# A nanobody against a bacterial DUF488 protein

The target is a bacterial protein containing a DUF488 domain. Its binding site consists mostly of loops, with a helix alongside, and mixes charged side chains with aromatic ones.

Target sequence: MLYTASFYHPDHWVGTAYRISRAHPRGQRTNWETQPFLYPSRQLLTEYRDGDVDFAGLTERYREELRTNYNWEADFQDWLNSLKPDEDYTLLCFEPEGEPCHRRVAAAWLLETLPELKLGQMR

Starting nanobody: EVQLVESGGGLVQPGGSLRLSCAASGRTFSIDRMAWYRQAPGKGRELVAGINRGGFAGYADSVKGRFTISRDNAKNTLYLQMNSLRPEDTAVYYCAAYALTPDDDNPDDFWVDLYWGQGTLVTVSS

The two are predicted to dock like this:
Amino acid sequence: MLYTASFYHPDHWVGTAYRISRAHPRGQRTNWETQPFLYPSRQLLTEYRDGDVDFAGLTERYREELRTNYNWEADFQDWLNSLKPDEDYTLLCFEPEGEPCHRRVAAAWLLETLPELKLGQMR
Amino acid sequence: EVQLVESGGGLVQPGGSLRLSCAASGRTFSIDRMAWYRQAPGKGRELVAGINRGGFAGYADSVKGRFTISRDNAKNTLYLQMNSLRPEDTAVYYCAAYALTPDDDNPDDFWVDLYWGQGTLVTVSS
């Protein structure tokens, strides 16, 4: 099943955890892997952080970035094919639970792209 | 390195209003996002509202239309205007700041440091 969570709430992590944000906590090793193909581009993050694009605009452009990575990056396709429907995965970023975050956009995109993958809980 | 001090909490009747303030000091140039959280007795800490440096705000469903988050970047101050208060809004309200600094060892990444204020109590009771 597929979950999303903040890396500030490790009690909500289920199965294999992937950090999908460029931001990460200082000073301690965590039990997560990285998936850079799910990072929003630095340009898109800068525009969002500076207030040049709102979250609806972030969502639209981030989904386009994911589609581009899917179409052109063999390593991303290999990773997607490695996901097992009977295993659990959690997508992590730093935004608090309830705050708008690309991790839920990434989760929705994965569920659309991998129809055998089921939703656990988006936090 | 970043210090946050909340003020403006108190006792108010249902339907009343309060305005919370959070003054940031220290290395405020690195602050990207600020937020208000709250923690009711016997419950976990929950997000109330967040705002990025550019002024885009998000709200918990339970407070939409009643609460307004804002920030004054010149004063390094975060605000929460709370209107139409209800007994279920009773909680300690915490200011949070998210500071981003480059990761020198991984130049495509950023360190995120989360800073908390001491909290300010809001009680909504008749």
């Amino acid at each position: 099943m597929l979950y999303t969570a903040s890396f500030y709430h490790p009690d909500h992590w289920v199965g294999t955890a992937y950090r999908i944000s460029r931001a990460h906590p200082r000073g301690q090793r965590t039990n997560w892997e990285t998936q850079p193909f799910l990072y929003p581009s630095r340009q898109l993050l800068t525009e969002y952080r500076d207030g040049d694009v709102d979250f609806a605009g972030l969502t639209e452009r981030y989904r386009e970035e994911l589609r581009t990575n899917y179409n052109w990056e063999a390593d991303f396709q290999d990773w997607l094919n490695s996901l097992k429907p009977d295993e659990d995965y959690t997508l992590l970023c730093f935004e608090p639970e309830g705050e708008p975050c690309h991790r839920r956009v990434a989760a929705a995109w994965l569920l659309e792209t991998l129809p055998e993958l089921k939703l656990g809980q988006m936090r | 390195e970043v210090q946050l001090v909340e003020s403006g909490g108190g006792l108010v009747q249902p339907g009343g209003s309060l305005r919370l303030s959070c003054a940031a000091s220290g290395r405020t140039f690195s602050i990207d996002r600020m937020a208000w959280y709250r923690q009711a007795p016997g419950k976990g800490r929950e997000l109330v509202a967040g705002i990025n440096r550019g002024g885009f705000a998000g709200y918990a469903d339970s407070v939409k239309g009643r609460f307004t988050i804002s920030r004054d970047n010149a004063k390094n101050t975060l605000y929460l205007q709370m209107n139409s208060l209800r007994p279920e809004d009773t909680a300690v309200y915490y200011c949070a700041a998210y500071a981003l600094t480059p990761d020198d060892d991984n130049p495509d990444d950023f360190w995120v440091d989360l800073y908390w204020g001491q909290g300010t109590l809001v009680t909504v009771s008749s």

All structures and outcomes here are computed predictions, and none has been confirmed by experiment. Residues are numbered sequentially along each chain, with no antibody numbering scheme.

At the outset, the binder's CDR3 loop runs along target residues Arg22 to Arg26 and reaches Phe7, Tyr8 and Phe94, while CDR1 forms salt bridges with target Arg49 and Glu99. Each variant is built from and compared with the template, the best design so far.

## Valine 112 to glutamine

As a result of swapping valine 112 to glutamine, predicted affinity is lost. In the template, this CDR3 valine rests against target Phe7, Ala23, His24 and Phe94, and its backbone hydrogen-bonds to that of His24. The variant cannot be placed reliably, but a longer, polar side chain probably suits this largely nonpolar patch poorly.

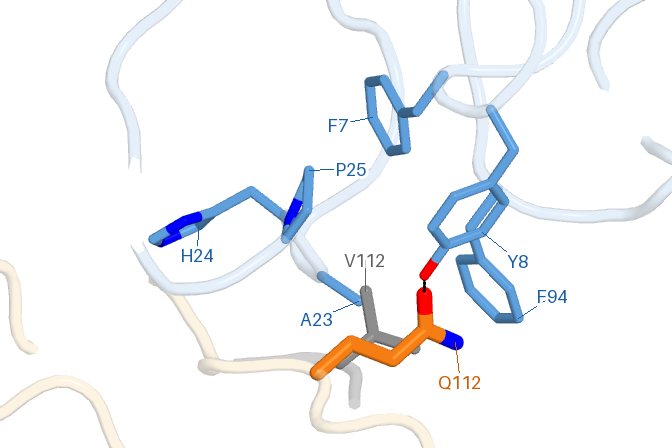
Valine 112 to glutamine, with the old side chain gray, the new one orange, and target residues including Phe7, His24 and Phe94 blue. These views use one predicted model apiece and draw its polar contacts as dashes; the text goes by what most predictions agree on, which may be fewer bonds.

## Asparagine 52 to aspartate, aspartate 113 to proline

When introduced together, asparagine 52 to aspartate and aspartate 113 to proline severely impair predicted binding. Binder Asn52 in CDR2 only grazes target Tyr48, whereas Asp113 in CDR3 forms a salt bridge with target Arg26. Proline might distort the loop, but with no trustworthy model of the complex, neither swap can be singled out.

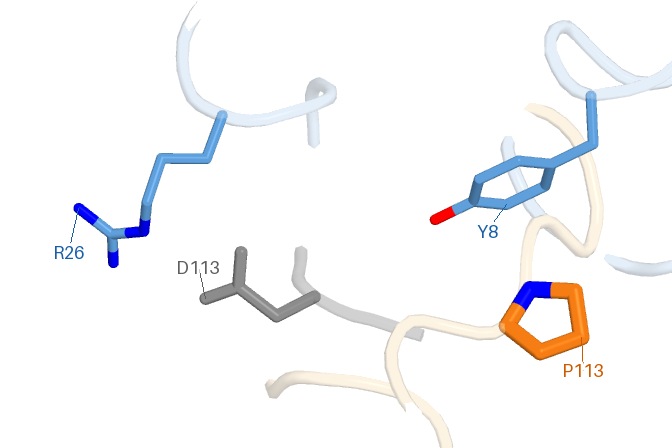
Aspartate 113 to proline, overlaid on the template's pose beside target Tyr8 and Arg26.

## Arginine 53 to isoleucine, tryptophan 111 to glutamate

The short version for arginine 53 to isoleucine with tryptophan 111 to glutamate: likely no change. In CDR2, Ile53 leans on target Arg49, which the arginine hardly reaches. In CDR3, Glu111 gives up tryptophan's contact with target Pro25 but pairs its charge with target Arg26. Gains and losses may cancel, and neither swap is kept.

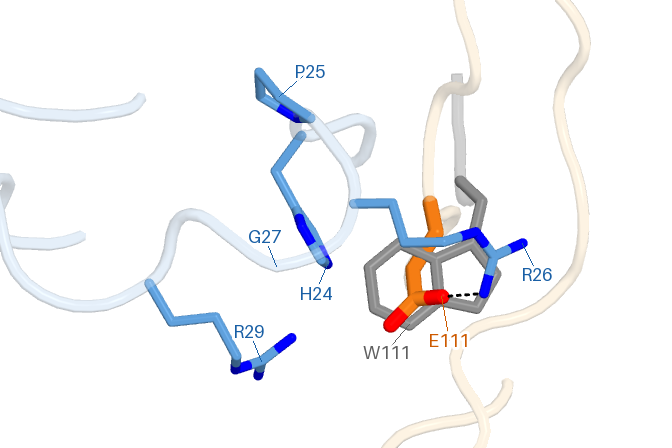
Tryptophan 111 to glutamate, near target His24, Pro25 and Arg26.

## Glycine 50 to lysine, glycine 58 to leucine

With glycine 50 to lysine and glycine 58 to leucine, modelled affinity falls. These CDR2 glycines lie just within reach of target Glu99 and Pro100, respectively. Larger side chains may crowd the interface or strain the backbone, although the variant's placement is too uncertain to tell.

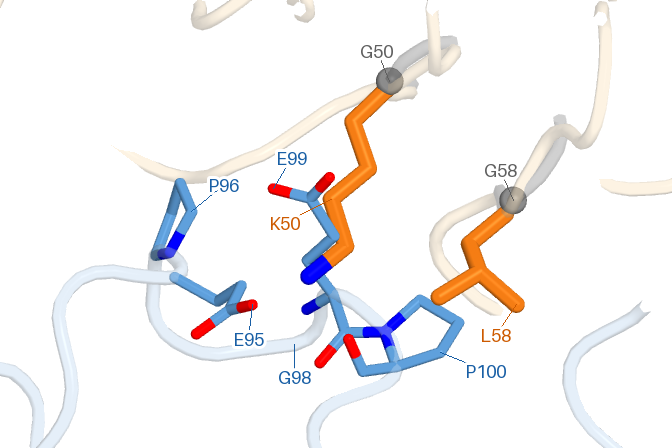
Glycine 50 to lysine and glycine 58 to leucine, overlaid on the template's pose near target Pro96, Glu99 and Pro100.

## Phenylalanine 110 to isoleucine, aspartate 113 to isoleucine

In this binder, phenylalanine 110 to isoleucine plus aspartate 113 to isoleucine impairs predicted binding. Phe110 in CDR3 pairs its backbone with those of target Arg22 and His24. No dependable pose emerges. Branched isoleucines might disturb that pairing, and Ile113 cannot form the salt bridge to target Arg26.

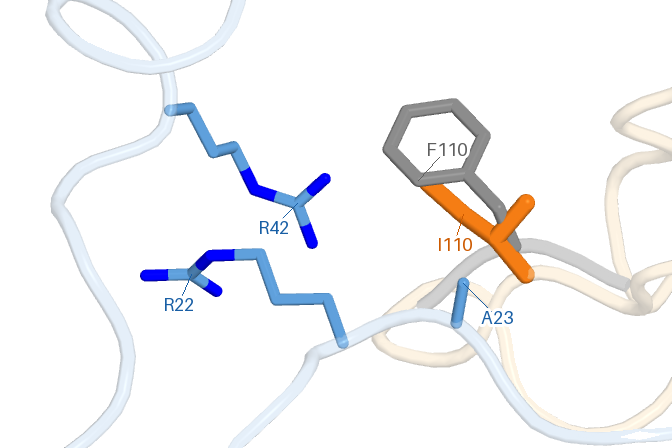
Phenylalanine 110 to isoleucine, with target Arg22, Ala23 and Arg42.

## Arginine 53 to glutamine

The short version for arginine 53 to glutamine: binding is expected to stay about the same. Both side chains merely brush target Arg49 and Asp50, so the charge seems to matter little here. The template keeps its arginine.

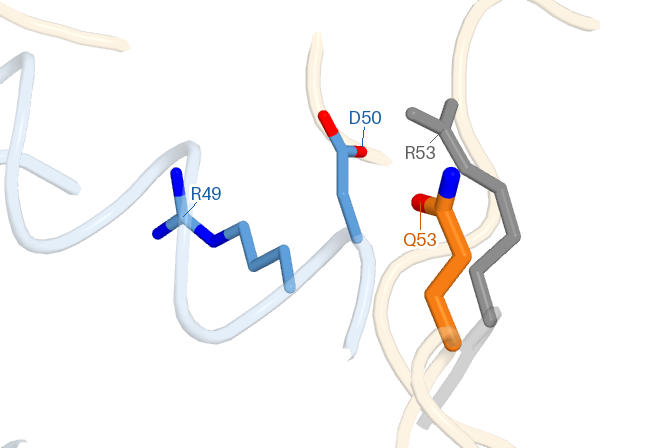
Arginine 53 to glutamine, beside target Arg49 and Asp50.

## Leucine 100 to valine, valine 112 to tyrosine

As a result of leucine 100 to valine and valine 112 to tyrosine, computed affinity drops. In the template, Leu100 of CDR3 makes only glancing contact with target Ala23 and Arg49. Tyrosine may be too large for valine's place against target Phe7 and Phe94, but the swaps come together and their new contacts are uncertain.

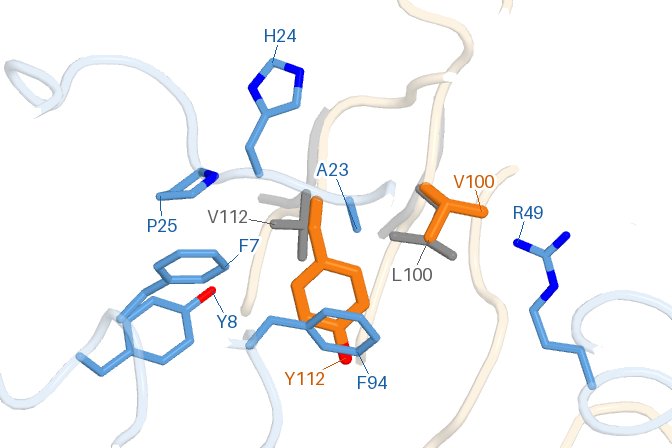
Leucine 100 to valine and valine 112 to tyrosine, among target Phe7, Ala23, Arg49 and Phe94.

## Aspartate 113 to lysine

Introduced alone, aspartate 113 to lysine has essentially no effect on predicted binding. The salt bridge to target Arg26 disappears, and the lysine only skims target Tyr8. Elsewhere, binder Tyr37 and Tyr98 gain hydrogen bonds to target Glu99, perhaps compensating. The bridge therefore looks dispensable, though the template retains Asp113.

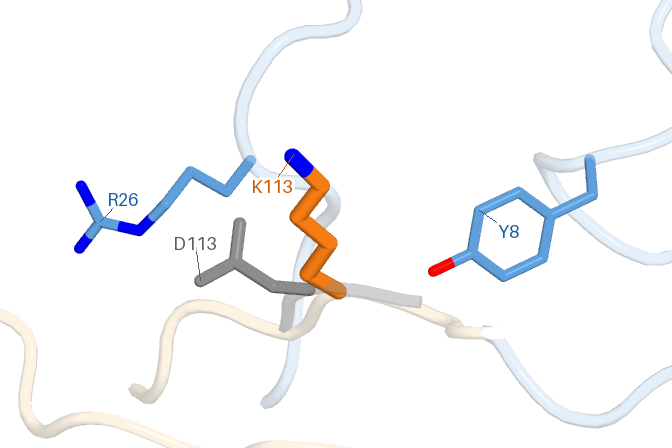
Aspartate 113 to lysine, with target Tyr8 and Arg26.

## Phenylalanine 110 to tryptophan, leucine 114 to proline

The short version for phenylalanine 110 to tryptophan with leucine 114 to proline: better predicted binding. Binder Trp110 preserves the backbone pairing and adds packing against target Arg22, Arg42 and Leu45, plausibly because its broad ring can cover the hydrocarbon parts of these side chains. Pro114, also in CDR3, touches target Tyr8 as leucine does. Both swaps enter the template.

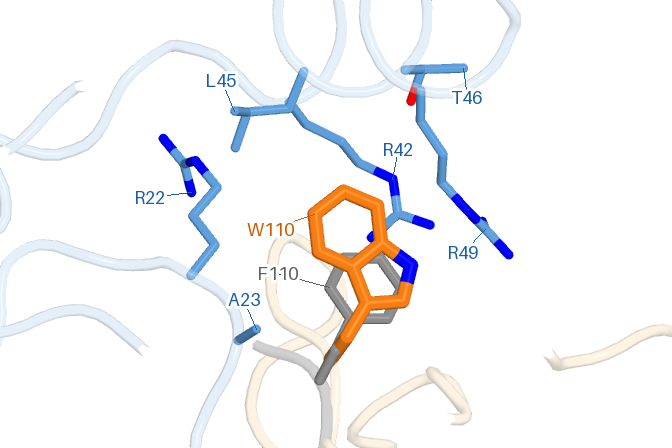
Phenylalanine 110 to tryptophan, near target Arg22, Arg42 and Leu45.

## Tyrosine 98 to asparagine, aspartate 109 to serine

After tyrosine 98 to asparagine and aspartate 109 to serine, much predicted affinity is lost. In the template's CDR3, Tyr98 lies against target Tyr8 and Phe94, and Asp109 forms a salt bridge with target Arg22. The variant has no reliable placement. Losing the ring, the charge or both could be responsible.

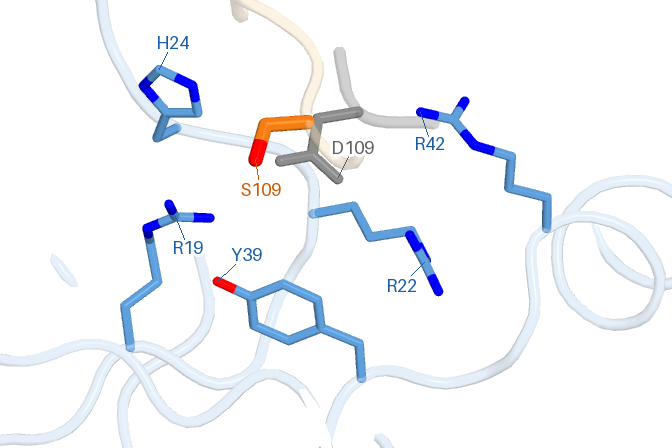
Aspartate 109 to serine, with target Arg19, Arg22 and His24.

## Arginine 33 to tyrosine, asparagine 52 to tryptophan

When introduced together, arginine 33 to tyrosine and asparagine 52 to tryptophan improve modelled binding. In CDR1, Tyr33 replaces a salt bridge to target Glu99 with a hydrogen bond, and packs against target Pro96 in place of Phe94. Where Asn52 scarcely meets the target, Trp52 spans target Tyr48, Arg49, Phe94 and Glu95 and hydrogen-bonds to Glu99.

Rings that both cover surface and donate hydrogen bonds appear to suit this patch, even though binder Asp32 loses its salt bridge to target Arg49. Both swaps are carried forward.

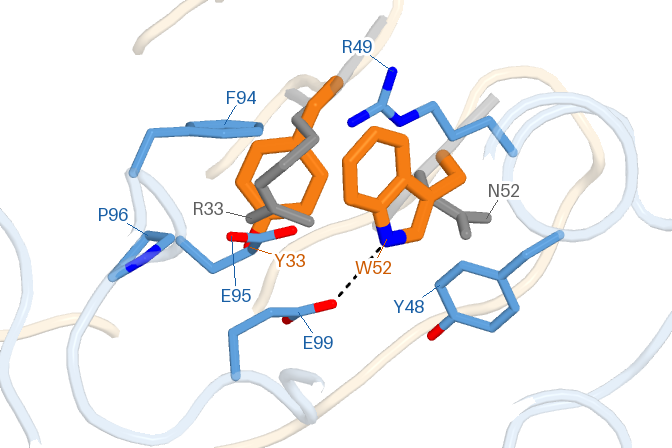
Arginine 33 to tyrosine and asparagine 52 to tryptophan, among target Tyr48, Arg49, Phe94, Pro96 and Glu99.

## Aspartate 103 to tryptophan

The short version for aspartate 103 to tryptophan: far worse predicted binding. This CDR3 position still touches target His24 but no longer hydrogen-bonds to it. Hydrogen bonds from binder Thr101 to target Arg26 and from binder Trp52 to target Glu99 also vanish, suggesting that the bulky ring unsettles the wider interface.

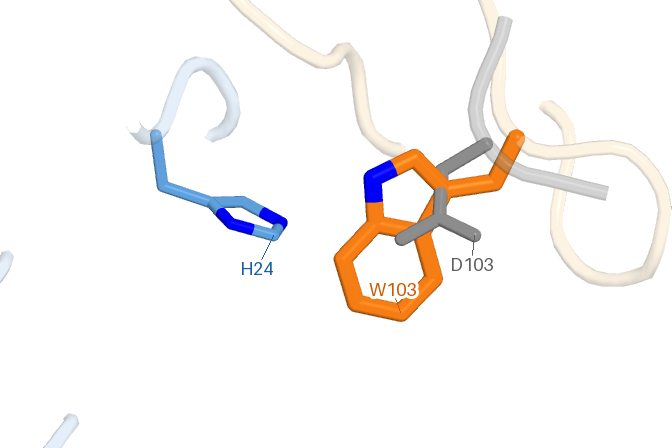
Aspartate 103 to tryptophan, beside target His24.

## Aspartate 32 to leucine, aspartate 113 to glycine

As a result of aspartate 32 to leucine and aspartate 113 to glycine, expected affinity falls sharply. Asp32 in CDR1 now hardly contacts target Arg49, while binder Asp113 still pairs with target Arg26. Since lysine is tolerated at 113 in the starting design, the missing bridge alone is a doubtful explanation. Glycine may loosen the loop, or leucine may fit poorly, and there is no credible pose to settle the matter.

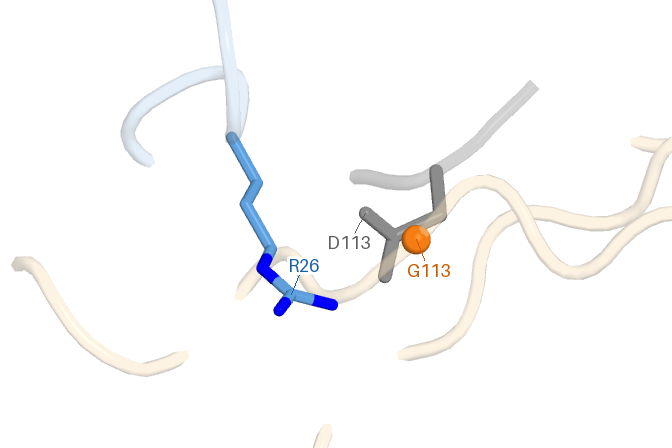
Aspartate 113 to glycine, beside target Arg26.

## Tyrosine 98 to phenylalanine, leucine 100 to aspartate

Placed in the template, tyrosine 98 to phenylalanine and leucine 100 to aspartate greatly impair computed binding. Binder Phe98 keeps the contacts with target Tyr8 and Phe94, and binder Asp100 turns packing against target Arg49 into a salt bridge. However, binder Val112 loses its packing with target Phe7 and His24, and binder Thr101 its hydrogen bond to target Arg26. A new charge pair apparently cannot make up for a less well seated CDR3.

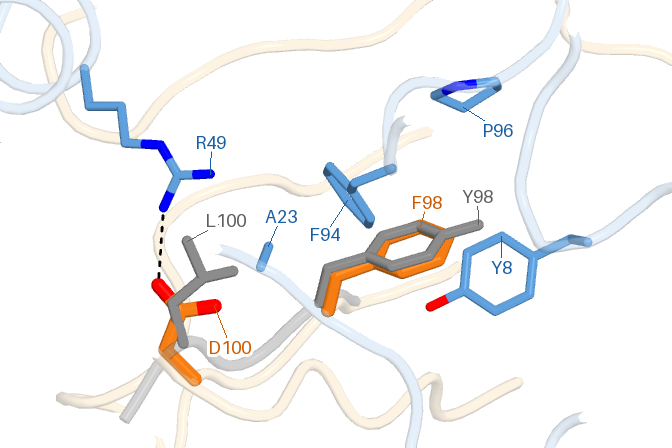
Tyrosine 98 to phenylalanine and leucine 100 to aspartate, with target Tyr8, Arg49 and Phe94.

## Tyrosine 33 to lysine, proline 114 to leucine

The short version for tyrosine 33 to lysine with proline 114 to leucine: much weaker binding is predicted. Binder Lys33 forms a salt bridge with target Glu99 but lacks the ring's packing there and on target Pro96. Binder Leu114 maintains contact with target Tyr8. Elsewhere, binder Trp52 loses its hydrogen bond to target Glu99 and binder Trp110 parts from target Leu45, which may add to the cost.

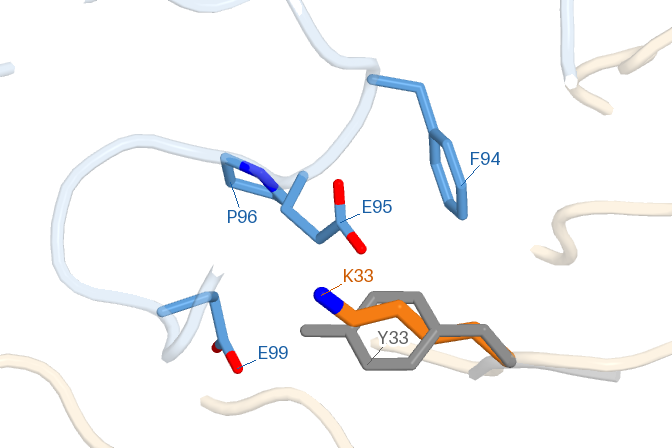
Tyrosine 33 to lysine, near target Pro96 and Glu99.

## Tryptophan 110 to phenylalanine

As a result of returning tryptophan 110 to phenylalanine, predicted affinity is lost. The backbone hydrogen bonds survive, but packing against target Arg22, Arg42, Leu45 and Arg49 does not. This lone swap supports the inference that the larger ring itself contributes, and Trp110 stays.

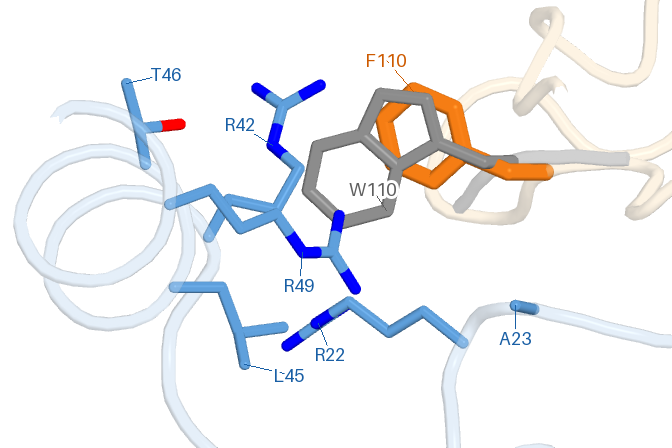
Tryptophan 110 to phenylalanine, with target Arg22, Arg42, Leu45 and Arg49.

## Proline 114 to leucine

When introduced alone, proline 114 to leucine improves predicted binding, and the swap is kept. Either residue contacts target Tyr8, but with leucine, binder Tyr98 reaches target Pro96, and binder Leu100 and Trp110 reach target Ala23. A less constrained backbone may let CDR3 settle more closely. The result also points to Lys33 as the likely liability when those swaps are paired.

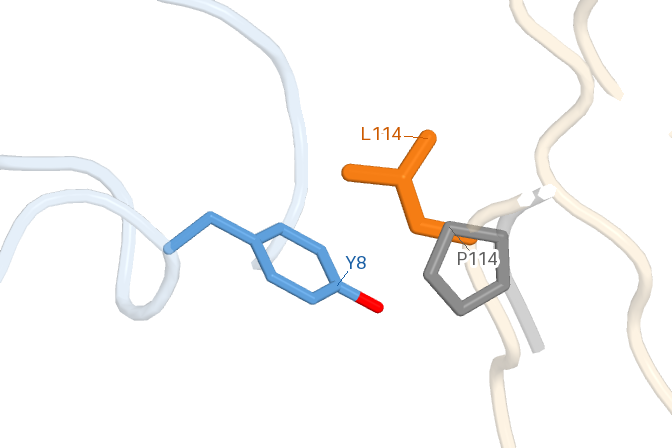
Proline 114 to leucine, beside target Tyr8.

## The resulting design and what the target wants

The best design combines arginine 33 to tyrosine, asparagine 52 to tryptophan and phenylalanine 110 to tryptophan, with position 114 back at its original leucine. It is predicted to bind far better than the starting nanobody, and its interface is modelled with confidence.

Final sequence: EVQLVESGGGLVQPGGSLRLSCAASGRTFSIDYMAWYRQAPGKGRELVAGIWRGGFAGYADSVKGRFTISRDNAKNTLYLQMNSLRPEDTAVYYCAAYALTPDDDNPDDWWVDLYWGQGTLVTVSS

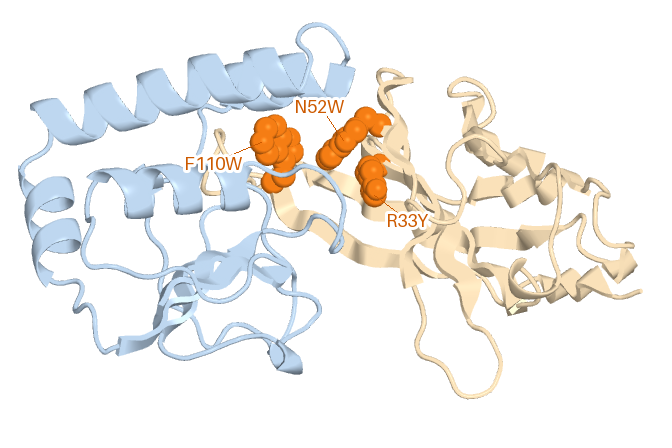
The whole final complex, with the target pale blue, the binder pale orange and the side chains that differ from the start as orange spheres.

The predictions favor large aromatic side chains in two regions. Binder Trp110 covers target Arg22, Arg42 and Leu45. Binder Tyr33 and Trp52, introduced as a pair, cover the surface around target Tyr48, Phe94 and Pro96 while hydrogen-bonding to Glu99.

They also favor preserving CDR3's backbone pairing with target Arg22 and His24. Around it, the binder does best with small, nonpolar Val112, hydrogen-bonding Asp103 and leucine in preference to proline at 114. Keeping binder Tyr98, Leu100, Asp109, Gly50 and Gly58 looks prudent, though that evidence comes from paired swaps. Binder positions 53 and 111 appear more tolerant, and 113 accepts lysine in the starting design.

The predictions disfavor polar or bulky replacements for binder Val112, a large ring at 103, and the variants that put proline, isoleucine or glycine at 113. Although this site is rich in charge, no variant that trades packing for a salt bridge improves predicted binding.